A minibinder against the NLP effector Pc118551

A loop tyrosine, set among lysine and arginine side chains, marked this site on the NLP effector protein Pc118551 from Phytophthora capsici. All structures here were computed, and every binding outcome was a prediction from a modelled interface, not a measurement.

Target sequence: EVTYIDHDTVKPFPQPKPKTDSEKAAVKYKPQLLVSYGCHPYPAVQADGSVSAGLKGTGPAAGECGGSALGSQVYSRSDWYKDKWAIMYSWYLPKGRPAKYQRRHLWETAVVWIDDPSLANSTILGVSLNYGWRHKTMAPIESEFLDDSRVKLESYRGFSYPRPKLRFTTHVGETQDLITWEQLTVEAREALSNAEFDSGLIKTTRREMPLKDGVFEKRLKDAWPF

Starting binder: GIEELLARFSDQEMILILDLFDDAESMEQIVRTLRDRLGASADEIKKVFKFMDYDDEEGIREIYRQ

Predicted starting complex, target first:
Amino acid sequence: EVTYIDHDTVKPFPQPKPKTDSEKAAVKYKPQLLVSYGCHPYPAVQADGSVSAGLKGTGPAAGECGGSALGSQVYSRSDWYKDKWAIMYSWYLPKGRPAKYQRRHLWETAVVWIDDPSLANSTILGVSLNYGWRHKTMAPIESEFLDDSRVKLESYRGFSYPRPKLRFTTHVGETQDLITWEQLTVEAREALSNAEFDSGLIKTTRREMPLKDGVFEKRLKDAWPF
Amino acid sequence: GIEELLARFSDQEMILILDLFDDAESMEQIVRTLRDRLGASADEIKKVFKFMDYDDEEGIREIYRQ
Repeated sequence: EVTYIDHDTVKPFPQPKPKTDSEKAAVKYKPQLLVSYGCHPYPAVQADGSVSAGLKGTGPAAGECGGSALGSQVYSRSDWYKDKWAIMYSWYLPKGRPAKYQRRHLWETAVVWIDDPSLANSTILGVSLNYGWRHKTMAPIESEFLDDSRVKLESYRGFSYPRPKLRFTTHVGETQDLITWEQLTVEAREALSNAEFDSGLIKTTRREMPLKDGVFEKRLKDAWPF
Repeated sequence: GIEELLARFSDQEMILILDLFDDAESMEQIVRTLRDRLGASADEIKKVFKFMDYDDEEGIREIYRQ
């Protein structure tokens, strides 16, 4: 049974010193995120397996979610898919859809595709941004959207119904402490795999934690930009 | 725009529409759900897609017929 705690009391994982090629690549390539609308990224789970209860979407879009006093978090999981190394990054937002038709929880997800994490001179081949049933992709990534090895992303208010969406930006954003799926405690990994993130009227895996087994593989397949 | 959708669809139906665009696995799922569960016409579905910043009239018609 998953234990839920207040969104602003979840303790992040400090970013460990990377040891493996996979971990080094995940830290090297983690995106910058500029938040221009809605919540800043929060920890979704802490080491003991307690999970964020999220936040009602009422009030201002960033109300009570403008940043955790305990620190921010980005999560990643990596694997080969076809001939590319994929690094999937996910950010947790305590509020999903705001206002009258409000919804707790939102996972924003980007995949950075590189050639080979073991290469000293590895390079980004493309980036995919998950966006509901659609994707926004850039392959190859244009240099104006990079700051050294880091793609610049923005969580912004789209034109349609106002909720946060991802886009590429030329503006510098922030990074968060990274924890990989494999670096999580067993308790945290189990909790994220079993947590409910506000199931709606549509049966789907798209509300599940993006990095859990099965979901991760499916999302990589869907994110392929080549 | 939004006024037209709010006149046509109840609050519960609007929640379903927004959940579809957040959660559905495919365009086919969205079109079929709007047709079958909400009784939306092809023209109404096109208006919903346009509000959600998407326009594929040919694709909508093809799925709708199935």

The binder had 66 residues, so every higher residue number below belongs to the target. Its helix 2 laid Met14, Ile15 and Leu18 against that tyrosine, Tyr101, while Asp19, Asp22 and Asp23 paired with target arginines. Helix 3 rested on Trp133. Each mutant was made from, and compared with, the best design so far, called the template.

The I15V+E25D mutant was predicted to engage the target about as strongly as the starting template, which stayed. Val15 kept Tyr101 and added Leu201. In the binder's loop, the shorter Asp25 gave up glutamate's hydrogen bonds to Thr204 and Thr205 and its salt bridge to Lys218, at no apparent net cost.

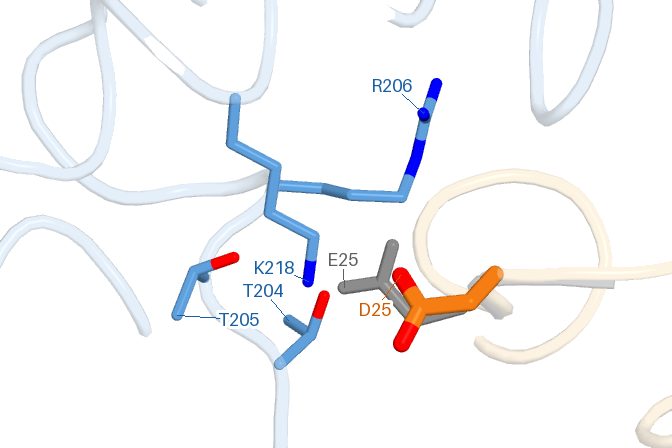
E25D beside target Thr204, Thr205 and Lys218, with the old side chain gray, the new one orange and target residues blue. These views use one predicted model apiece and draw its polar contacts as dashes; the text follows the consensus of the predictions, so the two can differ.

With Q12A+L18I, the modelled complex was probably more loosely bound. Ala12 lost only a glancing contact with Leu201, and Ile18 kept leucine's partners. Elsewhere, Asp11 left Tyr101 and Asp22 left Arg103, but neither change could be singled out.

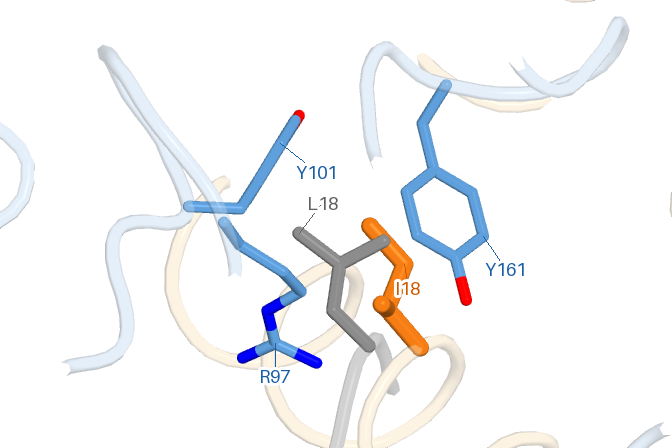
L18I beside target Arg97, Tyr101 and Tyr161.

D11W+L16F+L18D+I30V seemed to hurt predicted binding badly. Trp11 forfeited the salt bridge to Lys100, Phe16 lost Ile202, and Val30 stayed on Trp133. Although Asp18 paired with Arg97, positions 11, 14 and 18 all let go of Tyr101, so uncovering that ring may have contributed.

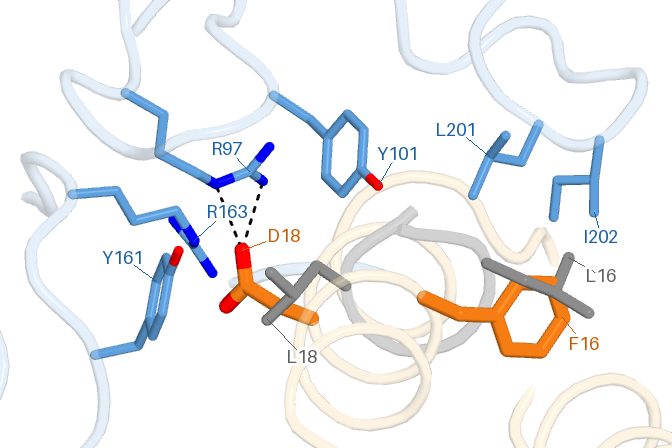
L18D and L16F beside target Arg97, Tyr101, Leu201 and Ile202.

After I15M+M27L, the binder was expected to bind slightly tighter, and this became the template. The longer, flexible Met15 reached Leu201 as well as Tyr101, while Leu27 took over the contact with Trp133. Either change could have improved the nonpolar fit.

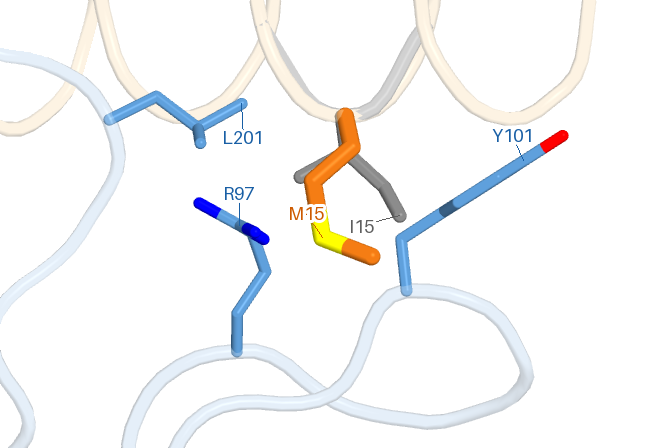
I15M beside target Arg97, Tyr101 and Leu201.

The binder bearing L18I+F21H engaged the target more tightly than the template in the model, and both changes were carried forward. Ile18 retained Arg97, Tyr101 and Tyr161. Where Phe21 had leaned on Trp133, His21 made a backbone-to-backbone hydrogen bond with it and rested against Tyr161, perhaps seating helix 2 better.

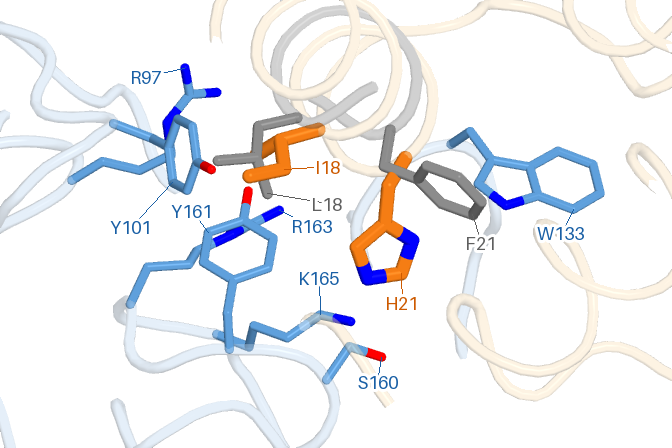
L18I and F21H beside target Tyr101, Trp133 and Tyr161.

Binding was computed for L16W+H21Y+A24K+E25D, which hurt it greatly. Tyr21 still touched Trp133 but lost the backbone pairing, and Asp25 traded the threonines and Lys218 for Arg206. New contacts from Trp16 to Ile202 and from the Lys24 backbone to Arg206 apparently did not compensate.

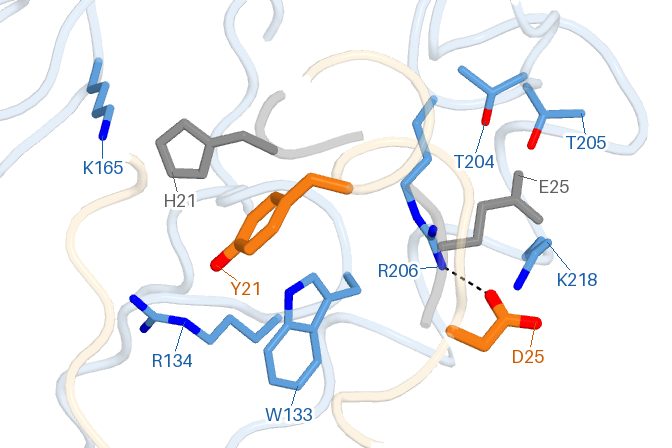
E25D and H21Y beside target Trp133, Thr204, Arg206 and Lys218.

The D23Y+L27Y mutant was predicted to engage the target less strongly than the template. Tyr23 lay against Arg103 and Arg207 but, being neutral, could not keep aspartate's salt bridges to them. Tyr27 remained on Trp133, which made the lost charge the likelier cause.

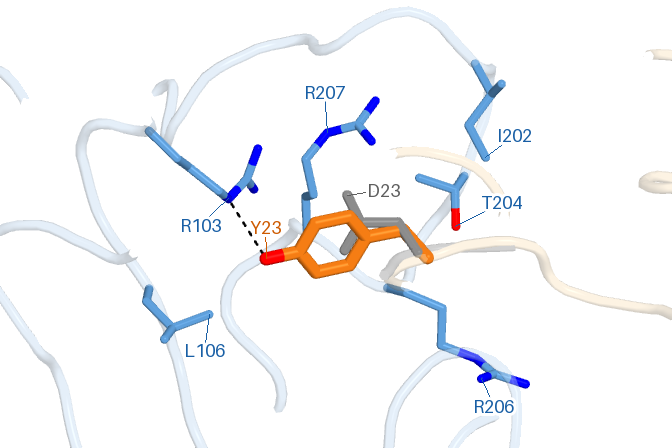
D23Y beside target Arg103, Arg206 and Arg207.

With E3R+M15L+H21F+L27M, the modelled complex seemed more loosely bound. Arg3 stayed clear of the target, and Leu15 and Met27 preserved the existing contacts. Phe21 kept the backbone bond but shifted its packing from Tyr161 to Trp133, while Asp19 exchanged Arg103 for Arg207. No single cause stood out.

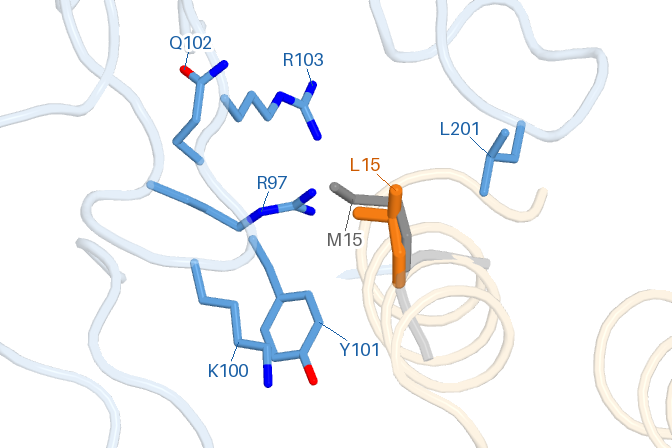
M15L beside target Tyr101 and Leu201.

M15L+A24G+I30V+M52F seemed roughly neutral for predicted binding and was not kept. Leu15 and Val30 held the same partners as before. Gly24, replacing a loop alanine that only grazed the target, bonded to the Trp133 backbone, and Phe52 in helix 4 also met Trp133. Weaker contact with Thr204 may have offset these additions.

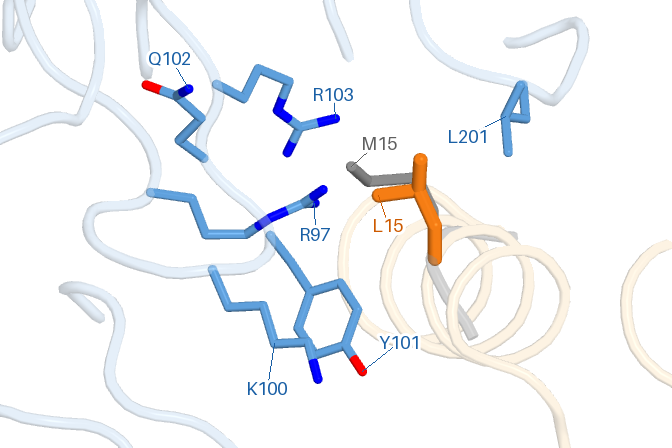
M15L among target Arg97, Tyr101, Arg103 and Leu201.

After L6M+M15E+E25D+Q29E, the binder was expected to bind much as before, and the template stood. Met6 remained peripheral, and Glu15 spanned Tyr101 and Leu201 despite its charge, presumably using its methylene groups. Asp25 left the threonines but paired with Arg206 and Lys218, close to the like-charged Asp222. Glu29 lost glutamine's hydrogen bond to the Lys203 backbone.

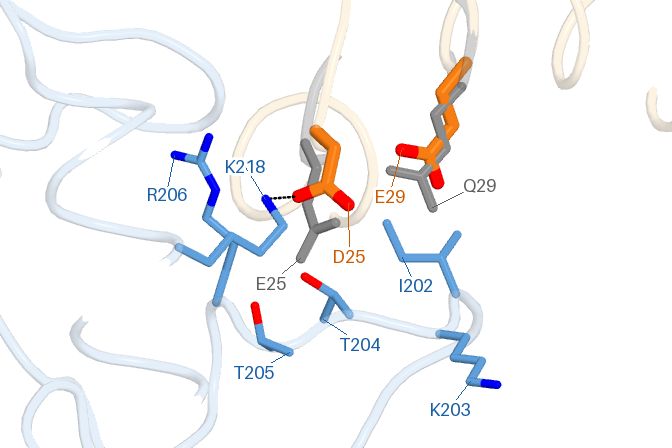
E25D and Q29E beside target Lys203, Arg206 and Lys218.

The binder bearing M15W+A24F was predicted to engage the target far less tightly than the template. It could not be placed reliably, so no new contacts could be read. Met15 had lain against Tyr101 and Leu201, and Ala24 near Trp133, Ile202 and Arg206; a large ring may have crowded either spot.

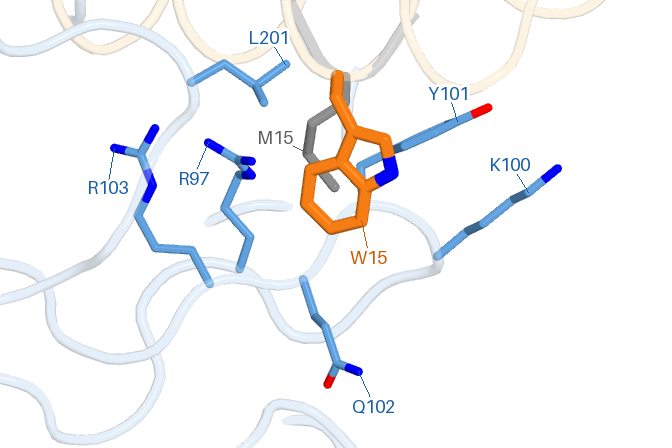
M15W beside target Tyr101 and Leu201.

Binding was computed for L6E+M15L+H21E+S26N, which helped it, and all four changes entered the template. In helix 1, Leu6 had only brushed Tyr101, whereas Glu6 hydrogen-bonded to it and paired with Lys100. Glu21 kept the Trp133 backbone bond and replaced packing against Tyr161 with a hydrogen bond to Ser160 and a salt bridge to Lys165. Contacts at 15 and 26 were unchanged, so the added acids were a plausible explanation on this basic surface, though neither was tested alone.

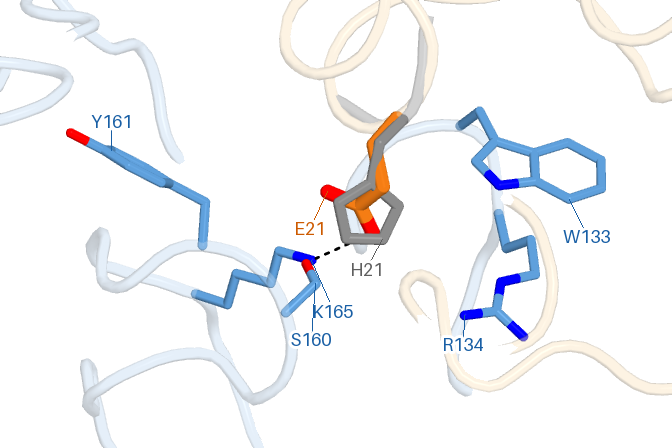
H21E beside target Trp133, Ser160 and Lys165.

The I18L+D55P mutant was predicted to engage the target about as strongly as the template and was set aside. Leu18 covered the same residues as isoleucine and added a backbone hydrogen bond to Arg97, while loop position 55 stayed outside the interface. Either isomer appeared to fit at 18.

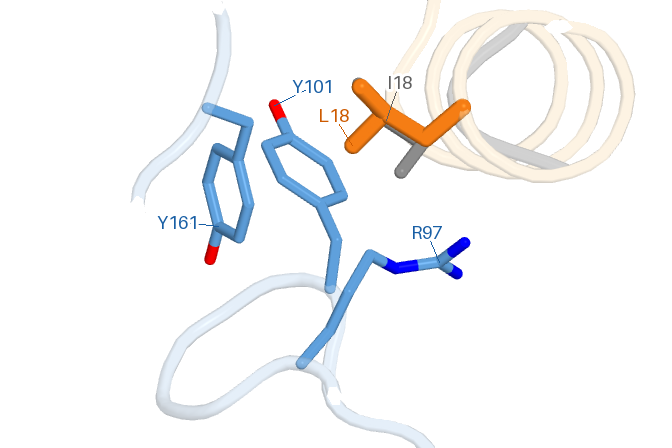
I18L beside target Arg97, Tyr101 and Tyr161.

With D11Q+L15R+D23Q+A24F, the modelled complex seemed far more loosely bound, and its geometry was too uncertain to interpret. The changes removed acids that had paired with Lys100, Arg103 and Arg207, introduced a positive charge near that basic patch, and enlarged position 24. Any of these could have mattered.

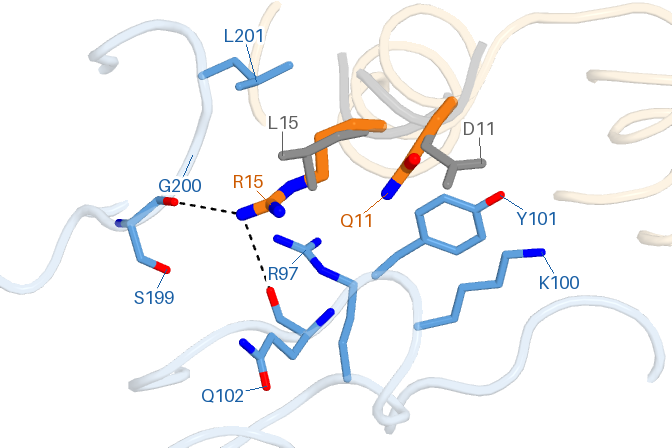
L15R and D11Q beside target Arg97, Lys100 and Tyr101.

E25D+R37E seemed about neutral for predicted binding, leaving the template in place. Asp25 fell short of the bonds to Thr204, Thr205 and Lys218, and Glu37 in helix 3 lost arginine's hydrogen bond to the Leu201 backbone. These polar links may have been worth little, since water competes for such groups.

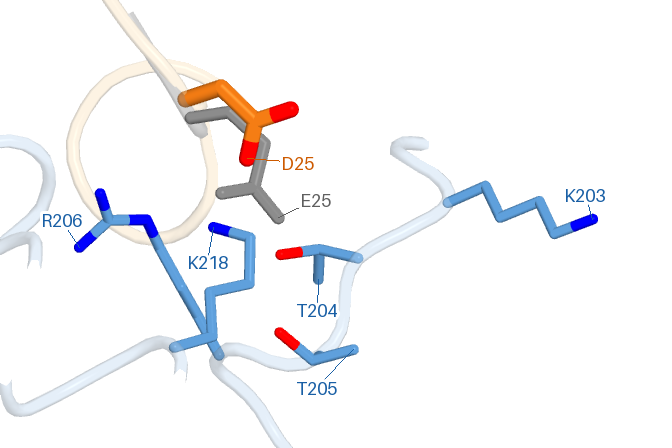
E25D beside target Thr204, Thr205 and Lys218.

After E6F+I30V, the binder was expected to bind about as before, and neither change was kept. Phe6 replaced the polar bonds to Lys100 and Tyr101 with packing against Tyr101 and Tyr161, possibly an even trade. The smaller Val30 still reached Trp133.

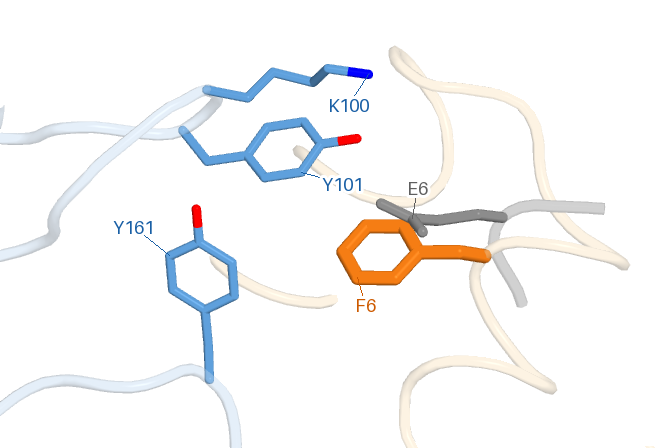
E6F beside target Lys100, Tyr101 and Tyr161.

The binder bearing E6Y+L16Q engaged the target less tightly than the template in the model. Tyr6 lost glutamate's bonds and rested on Tyr101 without reaching Tyr161 as phenylalanine had. Gln16 put a polar amide against Leu201, from which Leu15 and Asp19 withdrew. Either change could have been responsible.

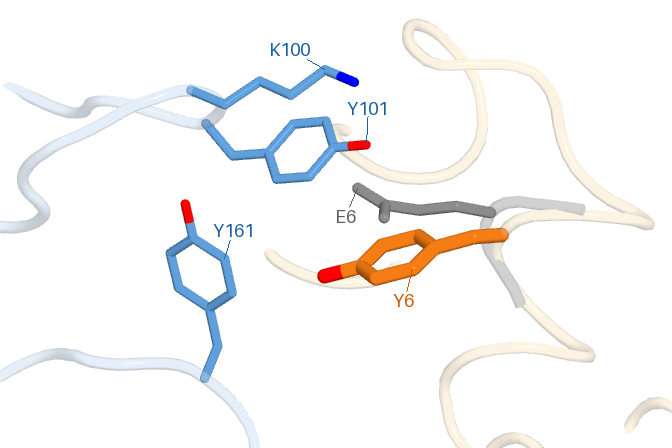
E6Y beside target Lys100, Tyr101 and Tyr161.

Binding was computed for D22Q+A24V, which hurt it severely. Gln22 still touched Arg97 and Arg163 but lost aspartate's salt bridges to both. The branched Val24 pressed on Ile202 while neighbouring Glu25 left Thr204, suggesting a displaced loop as well as lost charge pairing.

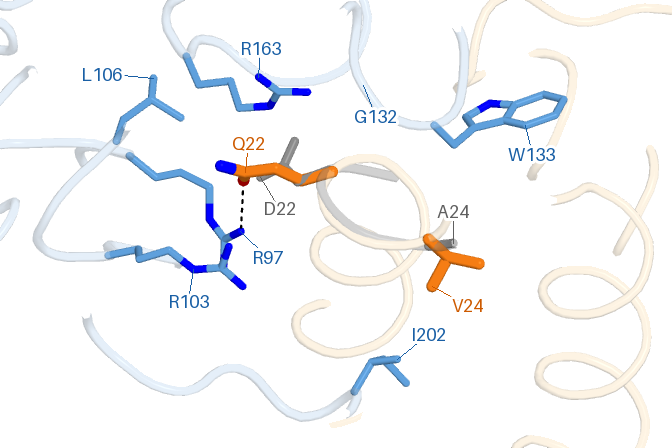
D22Q and A24V beside target Arg97, Arg163 and Ile202.

The best design overall was the template established by L6E+M15L+H21E+S26N. It differed from the start by L6E+I15L+L18I+F21E+S26N+M27L and was predicted to bind far better, with a confidently modelled interface.

Final binder: GIEELEARFSDQEMLLIIDLEDDAENLEQIVRTLRDRLGASADEIKKVFKFMDYDDEEGIREIYRQ

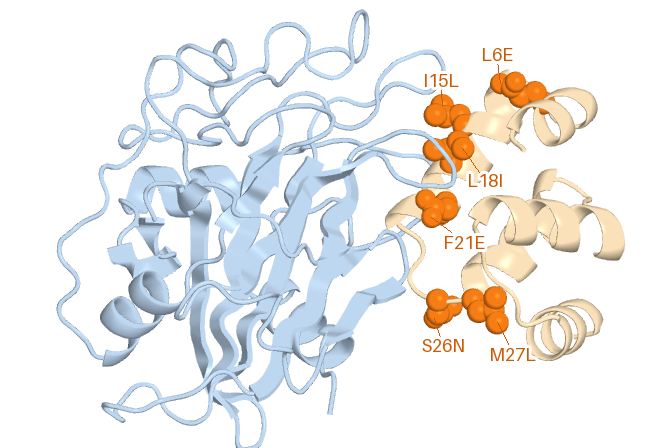
The final complex, with the target pale blue, the binder pale orange and side chains that differ from the start as orange spheres.

The predictions favored an acidic binder face around a compact nonpolar patch. Binder Asp19, Asp22 and Asp23 met target Arg97, Arg103, Arg163 and Arg207, while Glu6 and Asp11 met Lys100. Glu21 combined a salt bridge to Lys165 with backbone pairing to Trp133. Medium-sized nonpolar side chains at binder positions 14, 15 and 18 covered Tyr101, leucines at 16 and 20 met Leu201 and Ile202, and aliphatic residues at 27 and 30 joined Tyr54 on Trp133. Phenylalanine at 6, glutamate at 15, aspartate at 25 and valine at 30 appeared tolerable.

The predictions disfavored mutants that removed the acids at 11, 22 or 23, replaced Leu16, put aspartate at 18, or put tryptophan or arginine at 15. Every mutant with a residue larger than alanine at 24 fared far worse. Because all these changes came in combinations, each warning about a single position remained an inference.